# A nanobody against ribosomal protein bL17: review of the interface

An arginine stands out on a short strand of bL17, a protein of the large ribosomal subunit, offering both a positive charge and a long hydrocarbon stem. Isoleucine, tyrosine and lysine follow it, and a glycine-rich loop and a helical surface complete the site. The binder is a 126-residue nanobody. All structures and binding effects described here are computed, and none is measured.

Target sequence: MKNVKNRKIGRETQHRFSTLRSLSTALIENESIKTTLPKAKELVKYASKIITKAKKGGLANRRLVLRDIKSSLAISKLFGPLSERFKDRPGGYTRIYKLGRRVSDGSEMAIVKLVE

Starting nanobody: QVQLVESGGGPVEAGGSLRLSCAASGRTSSIILMAWFRQAPGKEREFLSVLRWNDGRTSIADSVKGRFTMSRDPAKITVYLQMNGLKPEDTAVYYCAALSVDLDLDDVSADDFDDWGQGTQVTVSS

A model of the two together, with the target as the first chain:
Amino acid sequence: MKNVKNRKIGRETQHRFSTLRSLSTALIENESIKTTLPKAKELVKYASKIITKAKKGGLANRRLVLRDIKSSLAISKLFGPLSERFKDRPGGYTRIYKLGRRVSDGSEMAIVKLVE
Amino acid sequence: QVQLVESGGGPVEAGGSLRLSCAASGRTSSIILMAWFRQAPGKEREFLSVLRWNDGRTSIADSVKGRFTMSRDPAKITVYLQMNGLKPEDTAVYYCAALSVDLDLDDVSADDFDDWGQGTQVTVSS
């Protein structure tokens, strides 16, 4: 039964993480990103872990974050202004704004923003 | 997975008050929002109030504003719904819900929430 849900587990898992890494990078760089609501929910959980690691600082945490975020701009923001902005916040670095369904296919759409 | 247990319901006379409690257990560190809903027989679940855990901010539905107040106890990972001036139309099963992502508190619906309690009955007699 393990494979019924995840028949292409290696490729689908890698594609899903590649998508999450790309969305997270864009979110950090632009502080706002539009996507489907299910992806937004995955993104906020994934990005929150990254931001929490960046706040801890140090070489070890930098290396951990670099496993997921390759953009030099995003890394600079994570360990600089975003760490400072969120230093006193214990979590909840993002917020989802629902946009309703897209007319073309009925997908529930959302914007994810970093909180100020 | 978060488990939620509501309590404090029961019969009450019109004009009376009740305080509902919802205790969370399990992976409670993942909780970002907690909310109260109710469902009267033959009706859809109605949003009542939502609380953002990190800062304690709340939003409350216009239909119960001034009568119902939501609050929390951070030490017990518990939220409360204080219900005053109860009316027969407040008769319903009251549900607690939790969510692990943040939303605009003014744009919350039942479909947003993943974890639900089993509900507690409130019956308001005239």

Numbering is sequential along each chain. The binder's CDR3 lies along the target strand from that arginine, Arg95, to Lys98. Each mutant is built on the baseline, the best binder so far, and compared with it.

## CDR2, the target loop and Arg95

The first substitution, p.Asn54Leu, replaces a CDR2 asparagine that only grazes target Gly91 and Gly92. Per the model, it probably boosts affinity, and the mutant becomes the baseline. Leu54 rests against target Arg89 and Pro90, whose stem and ring likely suit a nonpolar partner better than an amide.

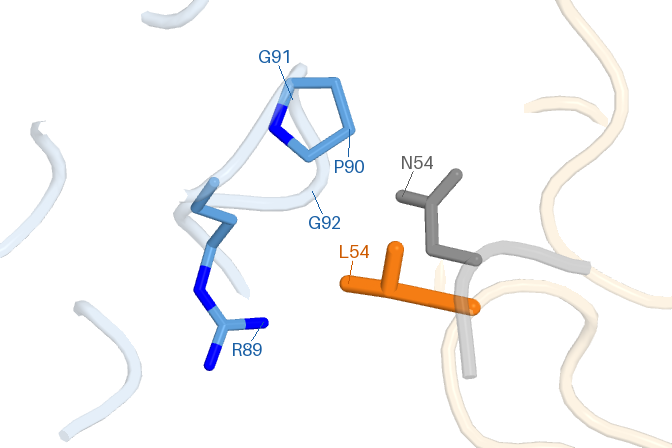
The site of p.Asn54Leu, with the old side chain in gray, the new one in orange, and target Arg89, Pro90, Gly91 and Gly92 in blue. Dashes in these pictures mark polar contacts in a single prediction; the description keeps to bonds found in a majority of the models.

The pair p.Arg52Leu and p.Asp104Asn neutralizes an arginine near target Arg95 and a CDR3 aspartate lying against target Tyr97. All told, this mutant is predicted to bind far more weakly. Asn104 keeps the Tyr97 contact and forms a backbone hydrogen bond with target Ile96, but Leu52 hardly reaches Arg95. Binder Arg57 now sits near Arg95, so the charge repulsion may simply have moved. Contacts gained with target Lys41 and Lys45 do not compensate.

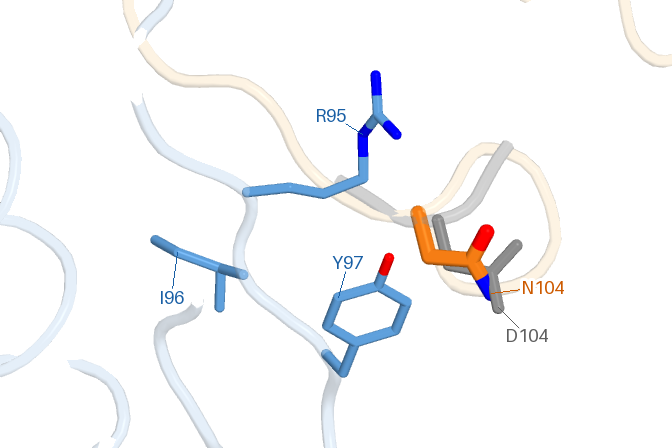
Substitution p.Asp104Asn beside target Arg95, Ile96 and Tyr97.

Next, p.Arg52Ser shortens the same neighbor of target Arg95, while p.Leu103Tyr replaces a CDR3 leucine touching target Ile96. In the prediction, this mutant may well bind less tightly than the baseline. Tyr103 spans target Ile96 and Lys98, but Ser52 has no lasting contact and binder Leu54 loses its hold on the target loop. The CDR2 losses plausibly outweigh the added contact.

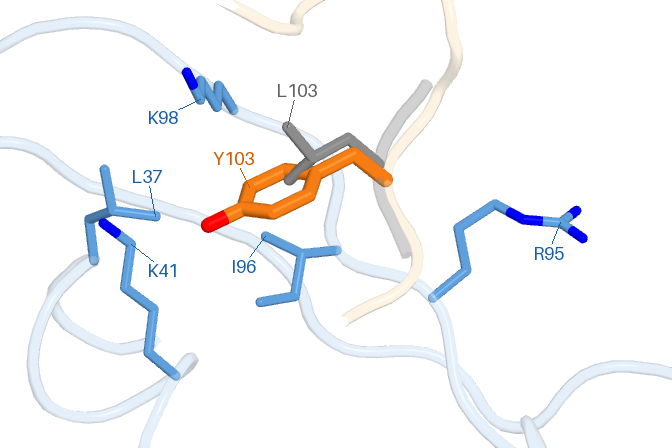
Substitution p.Leu103Tyr among target Leu37, Lys41, Arg95, Ile96 and Lys98.

## Around target Val44 and the strand

In CDR3, p.Val101Phe enlarges a valine seated against target Val44 and Ile96, and p.Leu103Val trims the leucine on Ile96. Together they strongly disfavor predicted binding. Phe101 additionally reaches target Lys41, whereas Val103 only skims Arg95 and Ile96. Excess bulk at one position, lost packing at the other, or both could be responsible.

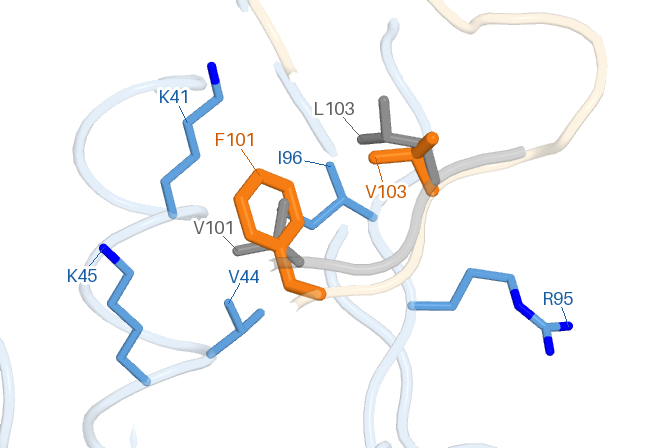
Substitutions p.Val101Phe and p.Leu103Val with target Lys41, Val44, Lys45, Arg95 and Ile96.

The single substitution p.Val101Trp changes only that valine on target Val44 and Ile96. Per the model, it probably lowers affinity sharply. Tryptophan touches both residues and target Lys41, but the binder shifts, suggesting that the original arrangement lacks room for a large ring.

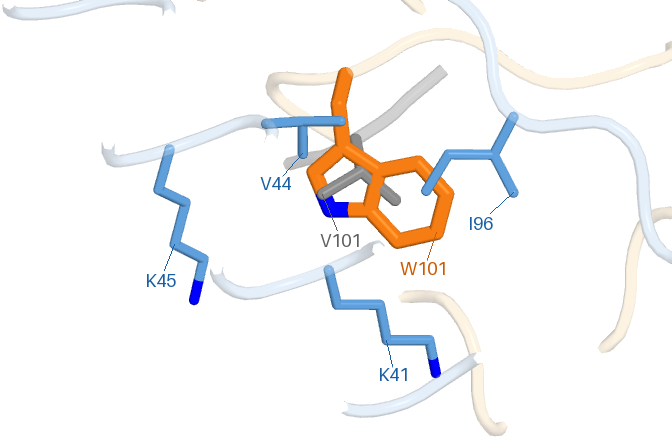
Substitution p.Val101Trp beside target Lys41, Val44, Lys45 and Ile96.

With p.Ser100Gln and p.Leu103Trp, larger residues replace a serine brushing target Lys45 and the leucine on target Ile96. Overall, the mutant is computed to bind much more weakly. It cannot be placed reliably on the target, so no contacts explain the loss.

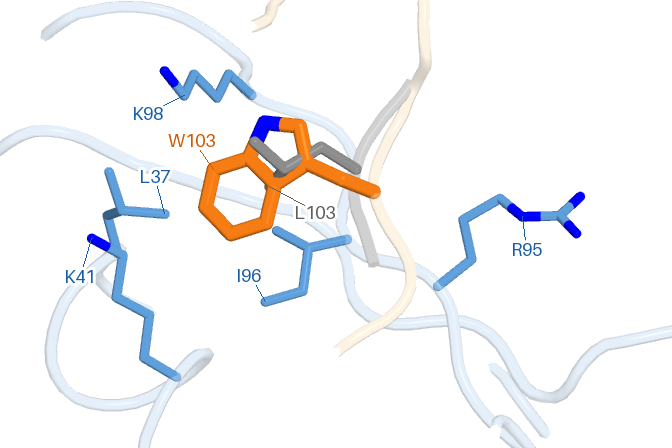
Substitution p.Leu103Trp with target Leu37, Lys41, Arg95, Ile96 and Lys98.

Combining p.Arg52Trp with p.Leu103Val alters the arginine beside target Arg95 and the leucine against target Ile96. As modelled, this mutant may well bind far less tightly than the baseline. Its binding geometry is uncertain, although the recurrence of Val103 in a weak mutant hints that valine is too short here.

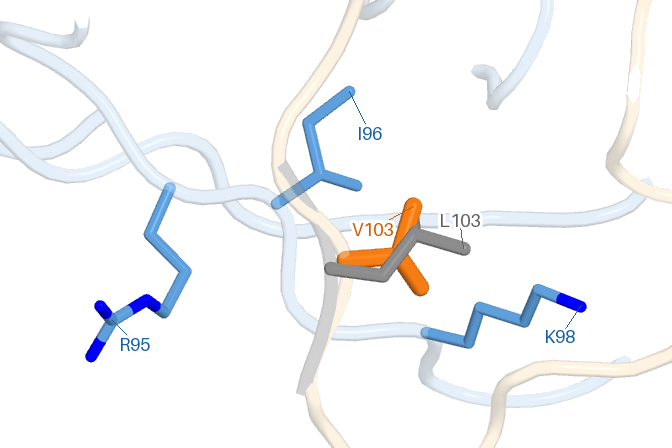
Substitution p.Leu103Val near target Arg95, Ile96 and Lys98.

Another mutant joins p.Arg52Leu, next to target Arg95, with p.Ser109Ala, at a CDR3 serine in marginal contact with target Lys98. These substitutions are expected to disfavor binding heavily. No dependable complex emerges, and the cause remains open, though loss of binder Arg52 is a recurring suspect.

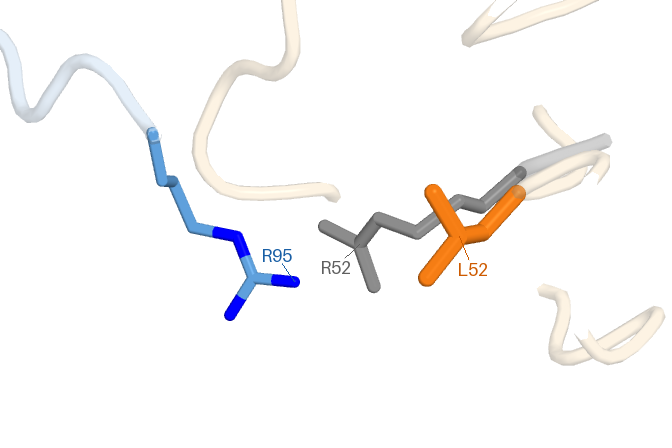
Substitution p.Arg52Leu beside target Arg95.

## CDR1 and the length of CDR3

The substitution p.Ile32Leu changes a CDR1 residue with no stable target contact, and p.Leu103Tyr again replaces the leucine on target Ile96. Per the model, the pair probably raises affinity, and both join Leu54 in the baseline. Leu32 meets target Gly92, Tyr103 covers target Ile96 and Lys98, and binder Arg52 now lies against target Arg95. Leucine's different branching may help it reach the glycine backbone, while tyrosine offers a broad face to the strand. This mutant does not separate their contributions.

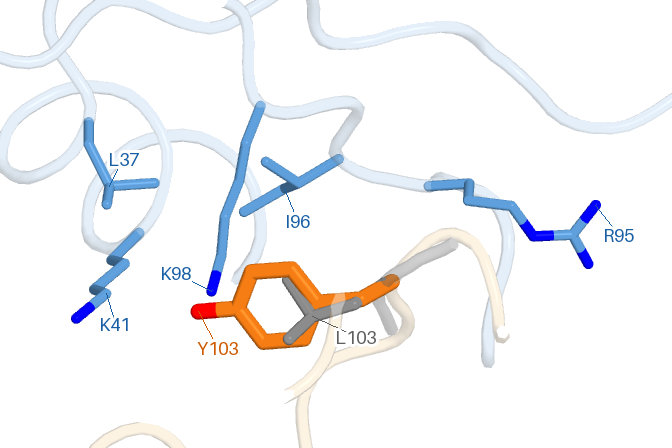
Substitution p.Leu103Tyr with target Leu37, Lys41, Arg95, Ile96 and Lys98.

In the next mutant, p.Val101Pro replaces the valine on target Val44 and Ile96, and p.Asp112Ile replaces the salt-bridge partner of target Lys98. All told, predicted binding is far weaker. The model finds no trustworthy placement. Isoleucine cannot form the salt bridge and proline may distort CDR3, so either could contribute.

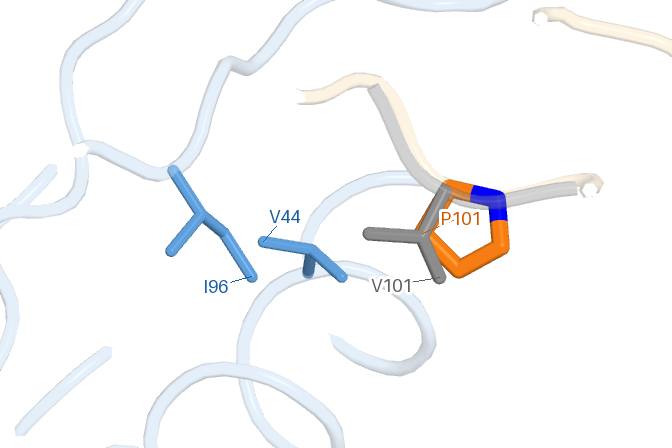
Substitution p.Val101Pro, laid onto the earlier design's pose, with target Val44 and Ile96.

The substitution p.Asp104Asn returns, now with p.Asp114Glu. In this baseline, Asp104 touches target Tyr97 and shares a backbone hydrogen bond with target Ile96, while Asp114 has no persistent contact. By prediction, the mutant may well bind more tightly, and both substitutions are carried forward. The contacts at both positions are unchanged and do not explain the gain.

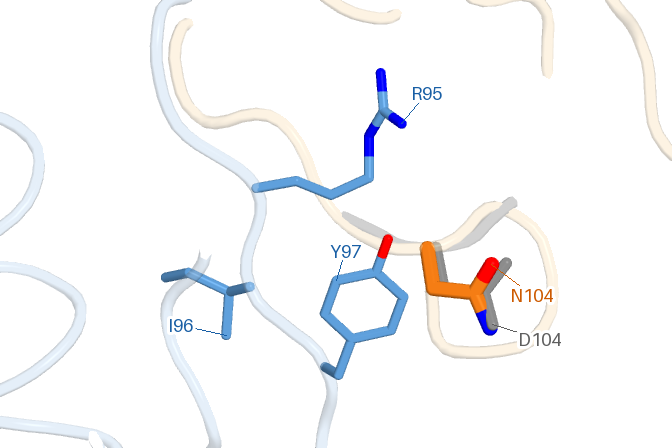
Substitution p.Asp104Asn alongside target Arg95, Ile96 and Tyr97.

Further along CDR3, p.Asp107Tyr replaces an aspartate that leans on target Lys98 and hydrogen-bonds to it through both backbone and side chain. The substitution disfavors computed binding. Tyr107 keeps only the bond made by its own backbone, which suggests that the carboxylate's grip on the Lys98 backbone matters.

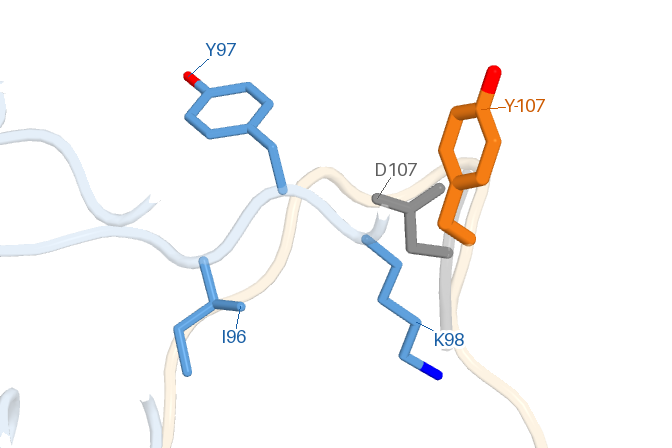
Substitution p.Asp107Tyr beside target Ile96, Tyr97 and Lys98.

With p.Tyr103Arg, a positive side chain replaces the ring covering target Ile96 and Lys98. Per the model, affinity probably falls steeply. The binder docks differently, with Arg103 against target Lys41, hydrogen-bonded to its backbone and close to the positive Lys45. Arginine seems a poor substitute for an uncharged packing residue among these lysines.

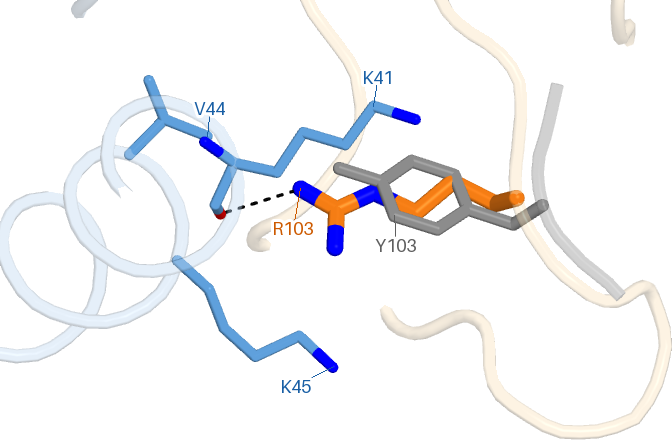
Substitution p.Tyr103Arg, with the old binder laid onto the new pose, near target Lys41, Val44 and Lys45.

## From the target loop to Lys98

The pair p.Leu32Gly and p.Leu54Tyr changes the leucine on target Gly92 and the one on target Arg89 and Pro90. Altogether, the mutant is expected to bind much more weakly. Tyr54 keeps its partners, but Gly32 disengages and binder Arg52 no longer rests on target Arg95. Removing the CDR1 side chain may loosen this whole patch, though tyrosine could share the blame.

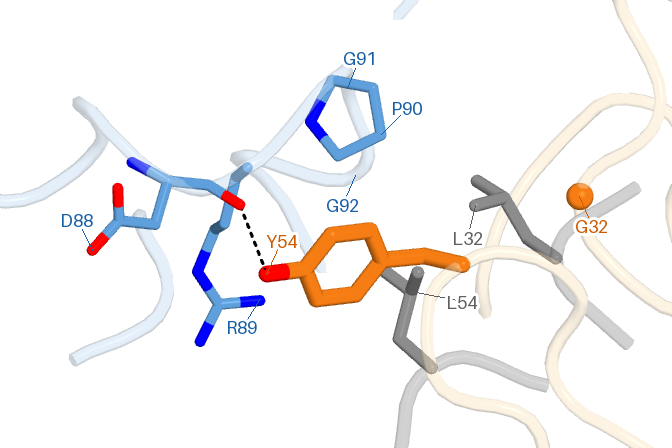
Substitutions p.Leu54Tyr and p.Leu32Gly along the target loop from Asp88 to Gly92.

Binder Asp102 lies against target Arg95, forms a salt bridge with it and pairs with the backbone of target Ile96. Here p.Asp102Glu lengthens it, while p.Tyr103Ser removes the ring on target Ile96 and Lys98. As computed, this mutant may well bind far less tightly than the baseline. Its placement is unresolved, so a displaced charge and lost packing are only possible reasons.

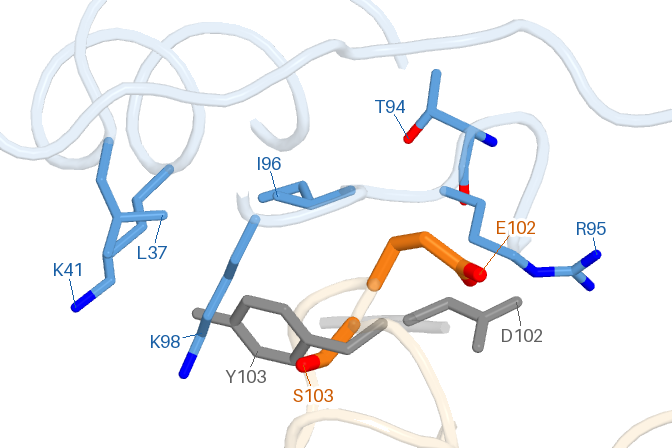
Substitutions p.Asp102Glu and p.Tyr103Ser, laid onto the earlier design's pose, with target residues including Arg95, Ile96 and Lys98.

Together, p.Leu32Ser and p.Asp107Phe replace the leucine on target Gly92 and the aspartate bonded to target Lys98. They strongly disfavor modelled binding. Ser32 makes no sustained contact and Phe107 retains only its backbone hydrogen bond, so the binder probably loses grip at both loop and strand.

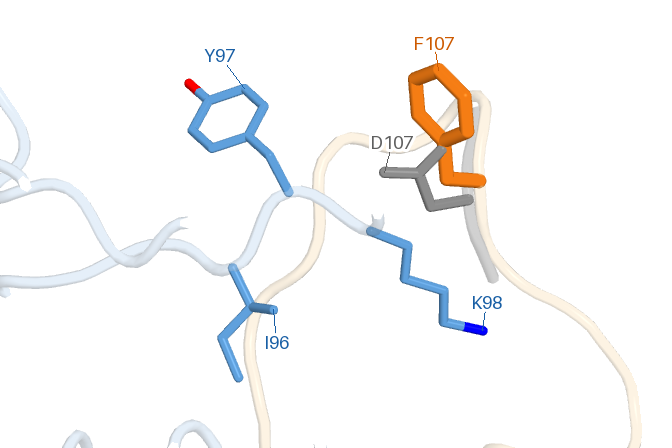
Substitution p.Asp107Phe beside target Ile96, Tyr97 and Lys98.

In CDR2, p.Arg52Asn replaces the arginine lying on target Arg95, and p.Leu54Asn reverts the leucine on target Arg89 and Pro90. Per the model, the pair probably lowers affinity greatly. Asn52 only brushes Arg95, and Asn54 skims Arg89 and Gly91. Small amides apparently supply too little packing surface.

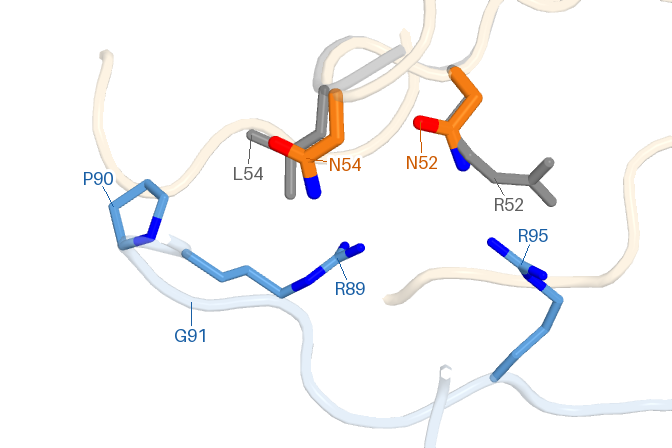
Substitutions p.Leu54Asn and p.Arg52Asn with target Arg89, Pro90, Gly91 and Arg95.

On its own, p.Leu32Ala cuts the leucine on target Gly92 back to a methyl group. All told, the mutant is predicted to bind far more weakly. Ala32 loses steady contact, and binder Val101 parts from target Val44. Leu32 may therefore help position the binder beyond its own patch.

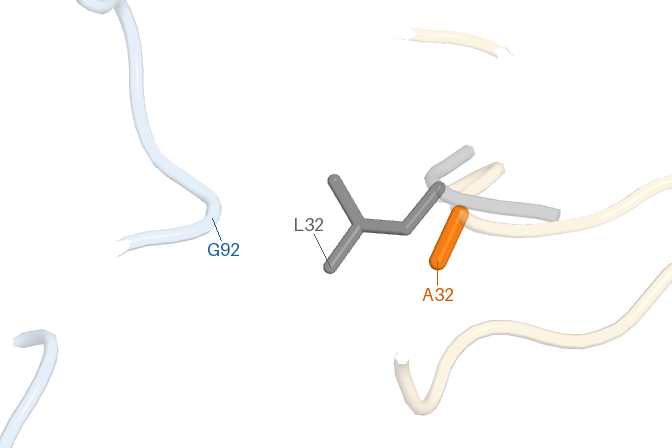
Substitution p.Leu32Ala beside target Gly92.

## The whole interface

The best design carries p.Ile32Leu, p.Asn54Leu, p.Leu103Tyr, p.Asp104Asn and p.Asp114Glu. It is predicted to bind far better than the starting nanobody, and its interface is modelled with confidence.

Final nanobody: QVQLVESGGGPVEAGGSLRLSCAASGRTSSILLMAWFRQAPGKEREFLSVLRWLDGRTSIADSVKGRFTMSRDPAKITVYLQMNGLKPEDTAVYYCAALSVDYNLDDVSADDFEDWGQGTQVTVSS

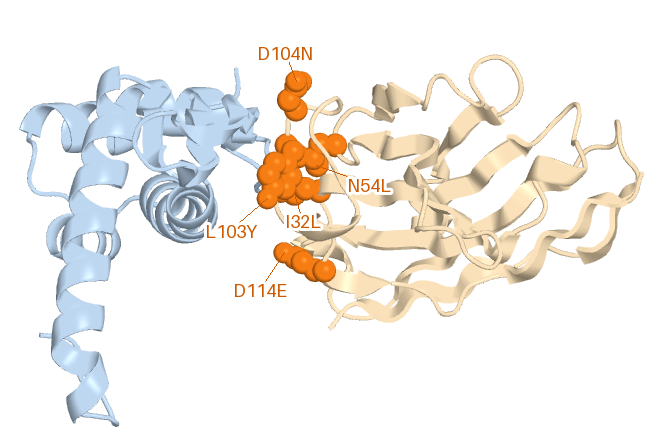
The final complex, with the target in pale blue, the binder in pale orange and side chains that differ from the start as orange spheres.

The predictions favor a CDR3 that follows the target strand, with binder Asp102 and Asn104 pairing with the backbone of target Ile96. Acidic side chains suit the strand's basic residues: binder Asp102 meets Arg95, while binder Asp107 and Asp112 hold Lys98. A compact valine at binder position 101 fits target Val44 and Ile96, and tyrosine at 103 covers Ile96 and Lys98. Support for the side chains at 102, 104, 112 and 114 is less direct, because they change only in pairs.

Against the target loop, the predictions favor leucine at binder positions 32 and 54, each supported by a single substitution. They also favor keeping binder Arg52 despite its like-charged neighbor, target Arg95. Every mutant lacking it fares worse, although each carries a second substitution.

The clearest choices to avoid, as modelled, are tryptophan at binder position 101, arginine at 103, an aromatic ring at 107 and a small residue at 32. Paired substitutions also cast doubt on phenylalanine or proline at 101, and on valine, serine or tryptophan at 103.